# Editing a nanobody against an anti-anti-sigma factor

Our target is an anti-anti-sigma factor from Bacteria candidate phyla: MADTFQVTVRKEPNYAVLYTDGYINNTGGEKIAQECYKMLDEGIKNFILNLAKSPIVNSVGIAVLIELIERVREDGEKVIFCNCTPVISKTFKIMGLTQYAELYNDEKEAVAHIHS

Our starting nanobody, numbered sequentially along its chain: QVQLVESGGGSVQAGGSLRLSCAASGQTLSNYALGWFRQAPGKEREGVAALTRGGGSPYYADSVKGRFTVSLDNAKNTVYLQMNSLKPEDTALYYCAADDGDNLFPLLPDFYQYWGQGTQVTVSA

A model of the two together, with the target as the first chain:
């Protein structure tokens, strides 16, 4: 069965926005991480994960995202989230991701945070 | 990649019992969250029973609680659904499902990546 998880990237001078589409399980989390690691090598400093099209996540996907968040912080940079569904927000909180990263209501708020 | 094959379906009178089996190849089932789902004609697929990874915590739909039991046999790499006190409304195509992680809603089909093709259970009045 073909993997349907997709990531689309919008690059800005000081940050990138990743638009994910699909289930954030092991495969989804790894694709997100691979894109972010590639952009770290290119000098991108901050990442906004826009999860409007990713309504569900499992424990393995969250573990991969936490690892990504910690790796990005080692470079003095950050990963933040926006457009999380109520299911995603609750899952992130219960499974501990919110201890590592902030969630914003929408992309505009996330971008404003990056510039502050 | 895990391949799941259900068996054990059939016809039974109300009040009877059946045990469904779901065998796996390619991967060890104890590494997966596991679920049993069913779909009756004209209805949406619904969660029946689930186990967290490692054969951990079981979950049951209210409609089957106390009558159905999910279990994992590690040696046979097989998950079972024991169905007792069967009712005509239990008639459906039953599916086994697996996912590589746990989630907050183990009876929702959206959380499962791998599926069997199903085994029919028919309960006559």
């Amino acid at each position: 069965m073909a993997d349907t998880f997709q990531v689309t990237v919008r690059k800005e001078p000081n940050y990138a926005v990743l638009y994910t589409d699909g289930y954030i399980n092991n495969t989804g989390g790894e694709k997100i991480a691979q894109e972010c690691y590639k952009m770290l090598d290119e000098g991108i400093k901050n990442f906004i994960l826009n999860l409007a099209k990713s309504p569900i996540v499992n424990s393995v996907g969250i573990a991969v995202l936490i690892e990504l968040i910690e790796r990005v912080r080692e470079d003095g940079e950050k990963v933040i989230f926006c457009n999380c569904t109520p299911v995603i927000s609750k899952t992130f909180k219960i499974m501990g991701l919110t201890q590592y990263a902030e969630l914003y209501n929408d992309e505009k708020e996330a971008v404003a945070h990056i510039h502050s | 990649q895990v391949q799941l094959v259900e068996s054990g379906g059939g016809s039974v009178q109300a009040g009877g019992s059946l045990r469904l089996s779901c065998a796996a190849s390619g991967q060890t089932l104890s590494n997966y969250a596991l679920g049993w789902f069913r779909q009756a004609p004209g209805k949406e697929r619904e969660g029946v029973a689930a186990l967290t990874r490692g054969g951990g915590s079981p979950y049951y739909a209210d409609s089957v609680k106390g009558r159905f039991t999910v279990s994992l046999d590690n040696a046979k790499n097989t998950v079972y659904l024991q169905m007792n006190s069967l009712k005509p409304e239990d008639t459906a195509l039953y599916y086994c499902a697996a996912d590589d992680g746990d989630n907050l809603f183990p009876l929702l089909p959206d959380f499962y990546q791998y599926w069997g093709q199903g085994t029919q259970v028919t309960v006559s009045a």

Every structure and effect here is a model's prediction, unverified by measurement.

## Step 1: F111Y

We begin with F111Y, in the binder's CDR3. F111 rests against the target's loop residues Y23 and I56, and its backbone hydrogen-bonds to Y23.

For F111Y, the model expects binding to rise. Tyrosine keeps the same contacts and its hydroxyl finds no evident partner, so the contacts leave the gain unexplained. We carry Y111 into the working design.

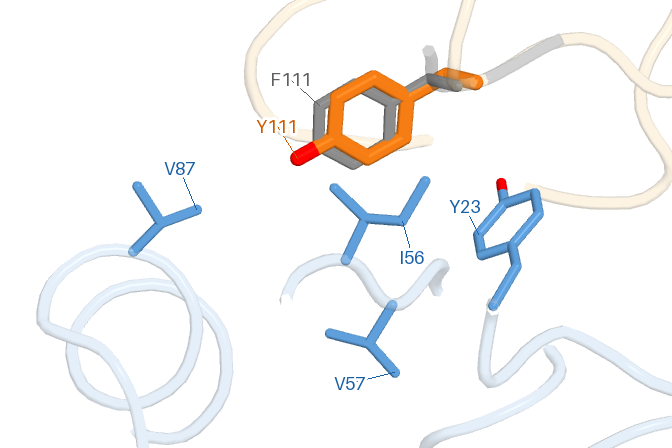
F111Y, old side chain in gray and new in orange, with target residues Y23, I56, V57 and V87 in blue. Throughout, dashed lines are the polar contacts of just the one model drawn; the description keeps to bonds found in a majority of the models.

## Step 2: Y111V

Y111V trades that ring, which lies against the target's Y23 and I56, for a small branched side chain.

The variant is predicted to perform far worse than the working design. The backbone bond survives, but both side-chain contacts vanish; valine is probably too short. Elsewhere, binder N103 gains a hydrogen bond to target V57's backbone, while binder L104 loses target K90. We keep tyrosine.

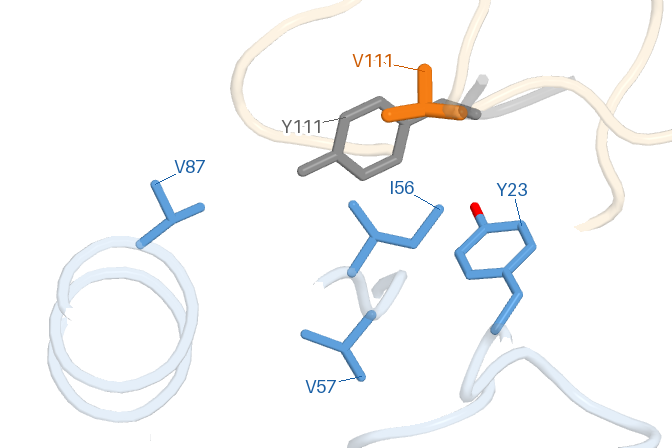
Y111V with target residues Y23, I56, V57 and V87.

## Step 3: D102P

Now D102P, also in CDR3. D102 hydrogen-bonds through its backbone to the target's helical S59, including a backbone-to-backbone bond.

At a glance, D102P seems to hurt predicted binding badly. The model cannot place this variant reliably. Proline lacks an amide hydrogen and restricts the backbone, either of which could upset the pairing with S59. D102 stays.

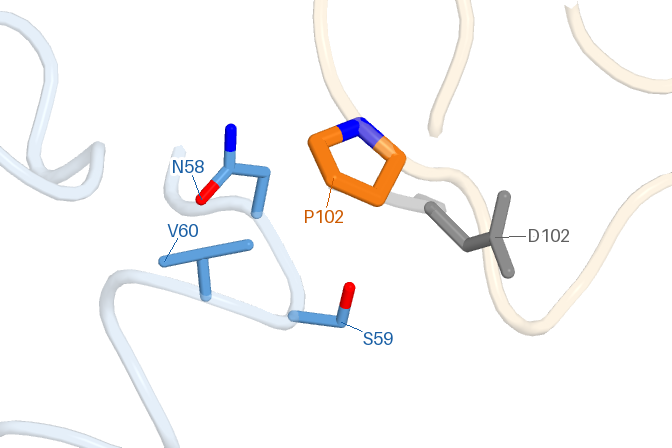
D102P with target residues N58, S59 and V60.

## Step 4: F105Y

F105Y adds a hydroxyl to a CDR3 ring that leans on V87, in a target helix.

With F105Y, binding is expected to stay about level with the working design. Tyrosine also leans on V87, and the hydroxyl apparently makes little difference. We keep F105.

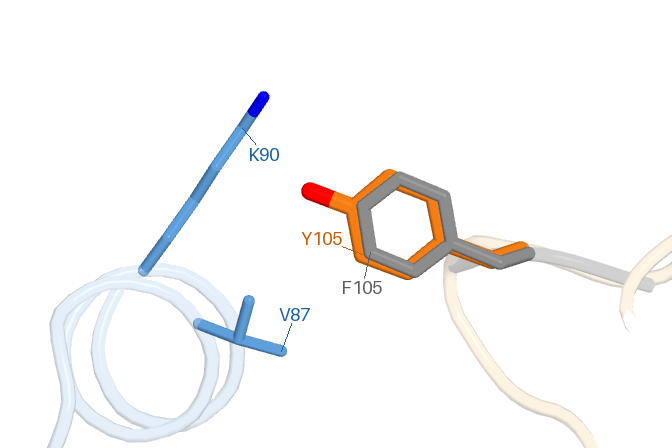
F105Y with target residues V87 and K90.

## Step 5: L104F

Next door, L104F enlarges a side chain nestled against the target's helical K90, T91 and I94.

Here the model expects binding to fall sharply. Phenylalanine keeps T91 and I94 and reaches M95, but loses K90. This largely nonpolar patch may suit a branched leucine better than a broad, flat ring. L104 stays.

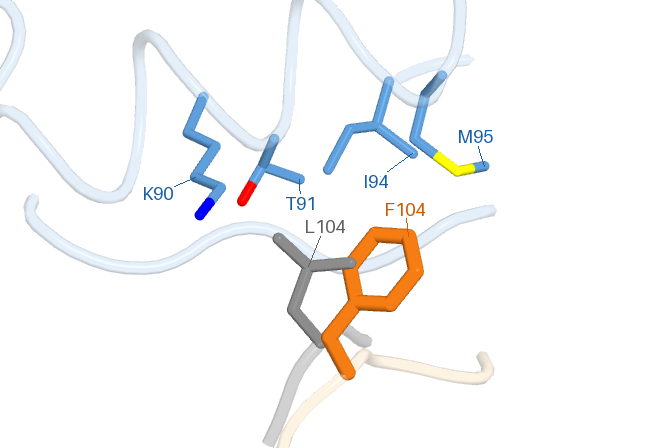
L104F with target residues K90, T91, I94 and M95.

## Step 6: R53S

R53S takes us to CDR2, where the arginine only grazes the target's S59 and V60.

The variant is predicted to do far worse than the working design. Serine makes no lasting target contact, and binder D100 loses a hydrogen bond to target N26's backbone. Perhaps the long, positive arginine helps support the acidic CDR3. We keep it.

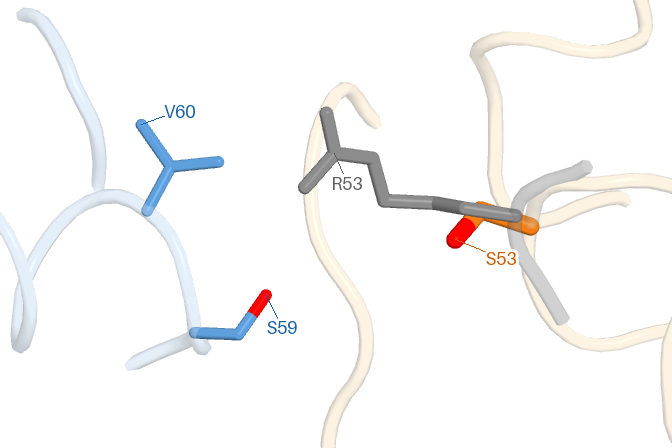
R53S with target residues S59 and V60.

## Step 7: G101N

Back in CDR3, G101N adds a side chain where glycine skims the target's N58, S59 and V60.

Our quick reading: G101N seems very harmful to predicted binding. No dependable arrangement of the complex emerges. There may be little room here, or the loop may need a bend that glycine makes easily. G101 stays.

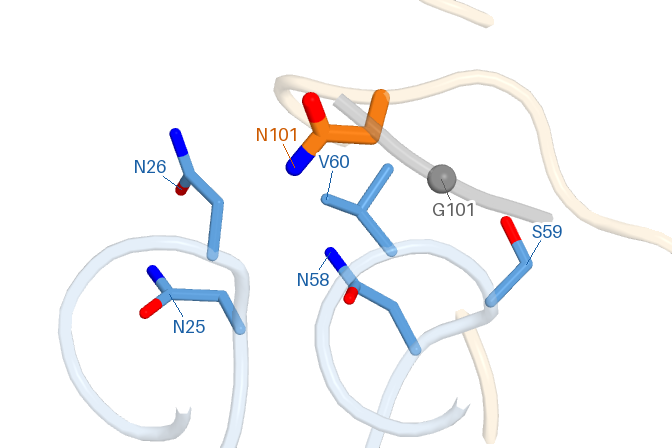
G101N with target residues N25, N26, N58, S59 and V60.

## Step 8: Y111D

Y111D puts a short, negative side chain in place of the ring against the target's Y23 and I56.

With this edit, binding is expected to drop far below that of the working design. The model is unsure where the variant sits. Aspartate probably cannot replace the ring's broad nonpolar surface, so we keep Y111.

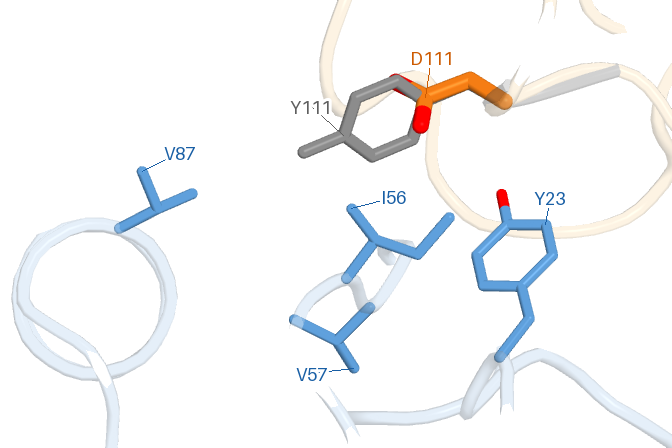
Y111D, overlaid on the earlier design's pose, with target residues Y23, I56, V57 and V87.

## Step 9: D110W

D110W introduces a bulky ring at a CDR3 position that only brushes the target's Y23 and I56.

For D110W, the model expects a steep fall in binding. It finds no convincing placement. Tryptophan may crowd this edge, or aspartate may help shape CDR3; we cannot tell which. D110 stays.

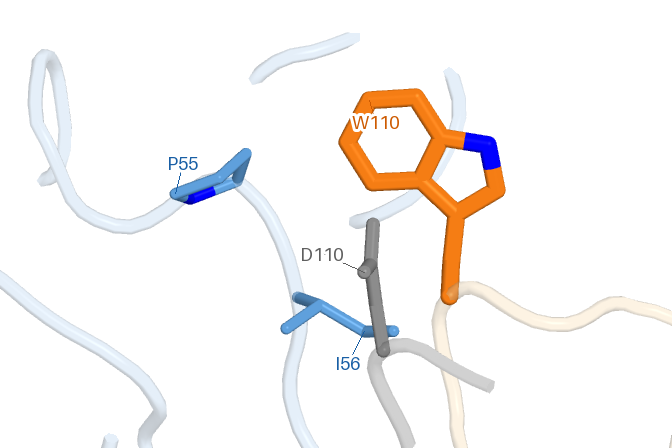
D110W with target residues P55 and I56.

## Step 10: D102Q

D102Q puts a longer, neutral side chain on the residue whose backbone pairs with the target's S59.

This variant is predicted to perform far worse than the working design. Its position on the target is uncertain. Glutamine retains the amide hydrogen, so that alone cannot explain both results at 102. Aspartate itself may help hold the loop in shape, and we keep it.

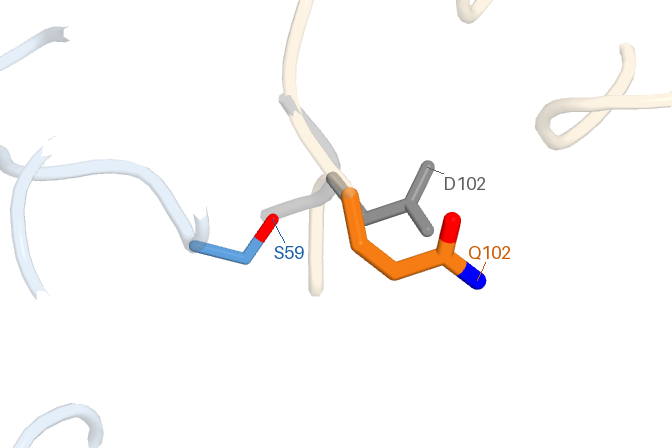
D102Q with target residue S59.

## Step 11: F105D

F105D replaces the ring touching the target's V87 with a small, charged group.

In brief, F105D seems to help predicted binding. Aspartate has no persistent target contact, so the contacts do not explain the gain. Since tyrosine changed little, the ring on V87 appears dispensable, and this position may be comfortable facing water. The working design now carries F111Y and F105D.

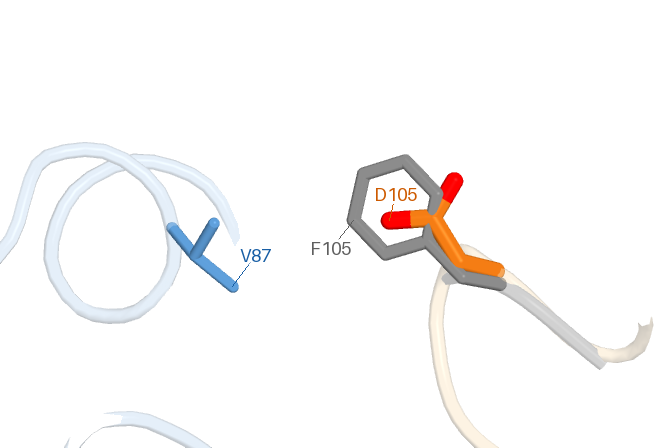
F105D with target residue V87.

## Step 12: D100V

D100V makes a CDR3 aspartate nonpolar. D100 hydrogen-bonds to the target's N58 and to the backbone of its N26.

Once valine is in place, binding is expected to decrease greatly relative to the working design. Valine touches N26 but makes neither bond, and binder D99 no longer rests against target Y23. This pocket likely needs a hydrogen-bond acceptor. D100 stays.

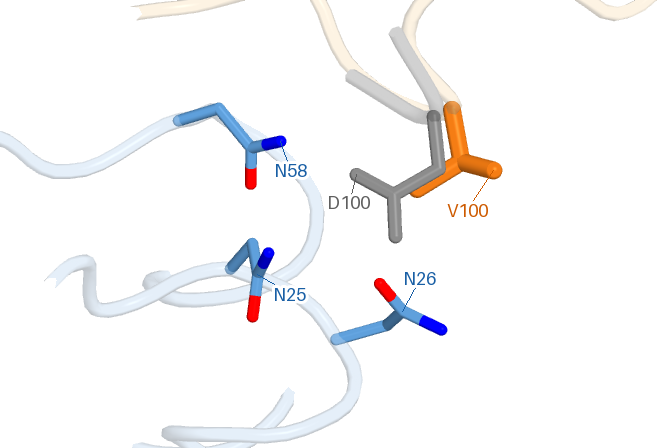
D100V with target residues N25, N26 and N58.

## Step 13: R53G

R53G removes the CDR2 side chain that lightly touches the target's S59 and V60.

For R53G, the model expects binding to fall steeply. Glycine, like serine, holds no stable target contact. Both results suggest that arginine's reach or charge matters more than its faint contacts imply. R53 stays.

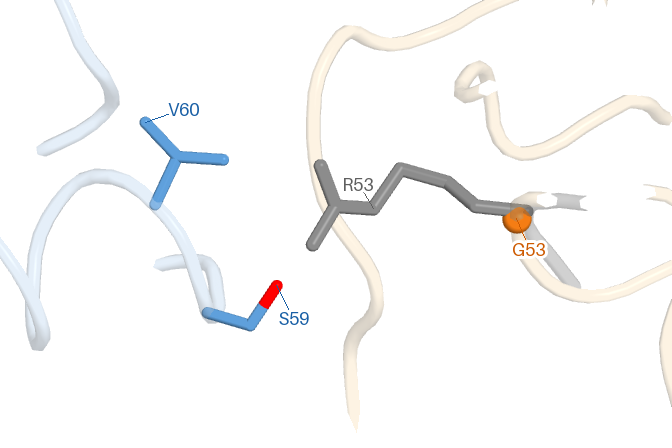
R53G with target residues S59 and V60.

## Step 14: Y111K

Y111K offers the target's Y23 and I56 a flexible, positive chain in place of the ring they touch.

The variant is predicted to fare far worse than the working design. The model settles on no trustworthy complex. With valine and both charges doing poorly, an aromatic shape looks important. We keep Y111.

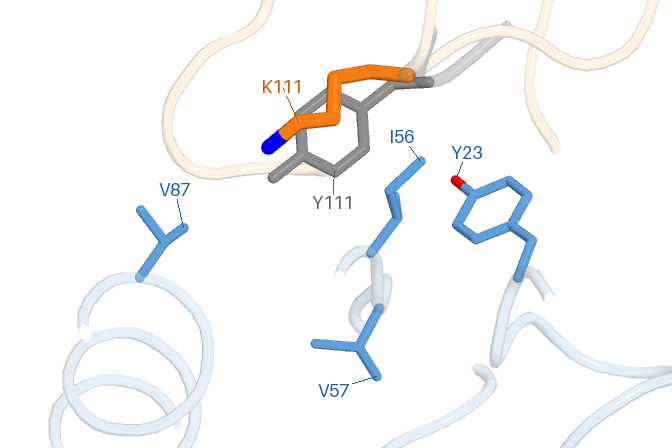
Y111K with target residues Y23, I56, V57 and V87.

## Step 15: G101E

G101E places a long, acidic side chain where glycine passes close to the target's N58, S59 and V60.

The short version: G101E seems to hurt predicted binding severely. Again the placement is unreliable. Neutral asparagine also did badly, so space or backbone shape is a likelier reason than charge alone. G101 stays.

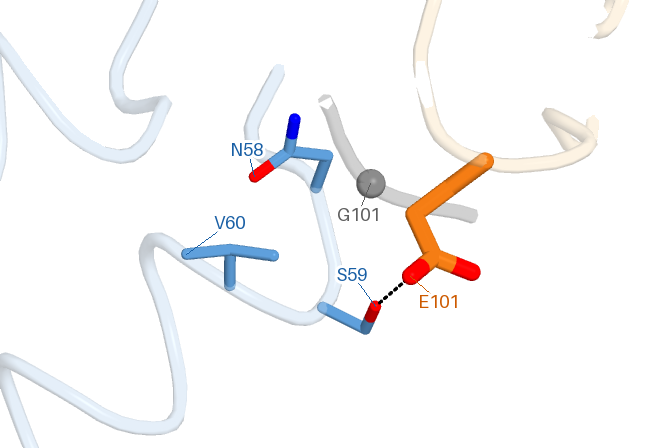
G101E with target residues N58, S59 and V60.

## Step 16: Y111F

Y111F restores the original ring against the target's Y23 and I56, this time with D105 in the binder.

With Y111F, binding is expected to decrease greatly relative to the working design. Phenylalanine keeps the backbone bond and touches I56, but its ring loses Y23. The hydroxyl may help seat the ring, although phenylalanine did reach Y23 in the starting design. We keep tyrosine.

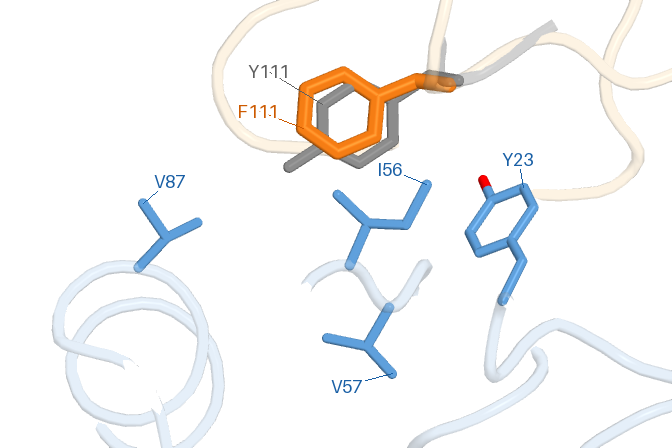
Y111F with target residues Y23, I56, V57 and V87.

## What this target wants

The best design combines F111Y and F105D. It has a confidently modelled interface and is predicted to bind far better than the start.

Its sequence: QVQLVESGGGSVQAGGSLRLSCAASGQTLSNYALGWFRQAPGKEREGVAALTRGGGSPYYADSVKGRFTVSLDNAKNTVYLQMNSLKPEDTALYYCAADDGDNLDPLLPDYYQYWGQGTQVTVSA

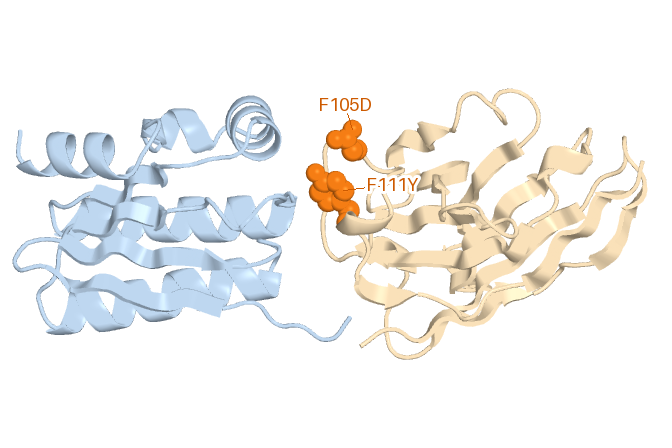
The final complex, target in pale blue and binder in pale orange, with the changed side chains as orange spheres.

The predictions favor an interface carried by CDR3, with a polar stretch flanked by nonpolar contacts. Binder D99, never edited, hydrogen-bonds to the target's Y23 and N58. Aspartate at 100 bonds to the target's N26 backbone and N58, and aspartate at 102 pairs through its backbone with target S59. Between them, glycine is favored at 101.

For the nonpolar contacts, the predictions favor leucine at 104 against the target's K90, T91 and I94, and an aromatic ring at 111, preferably tyrosine, against its Y23 and I56. At 105, aspartate is preferred to either ring tried.

They disfavor a small or charged residue at 111, a bulkier ring at 104, valine at 100, proline or glutamine at 102, and added side chains at 101. They also warn against shrinking R53 or putting tryptophan at 110: a residue that hardly meets the target is not necessarily free to change.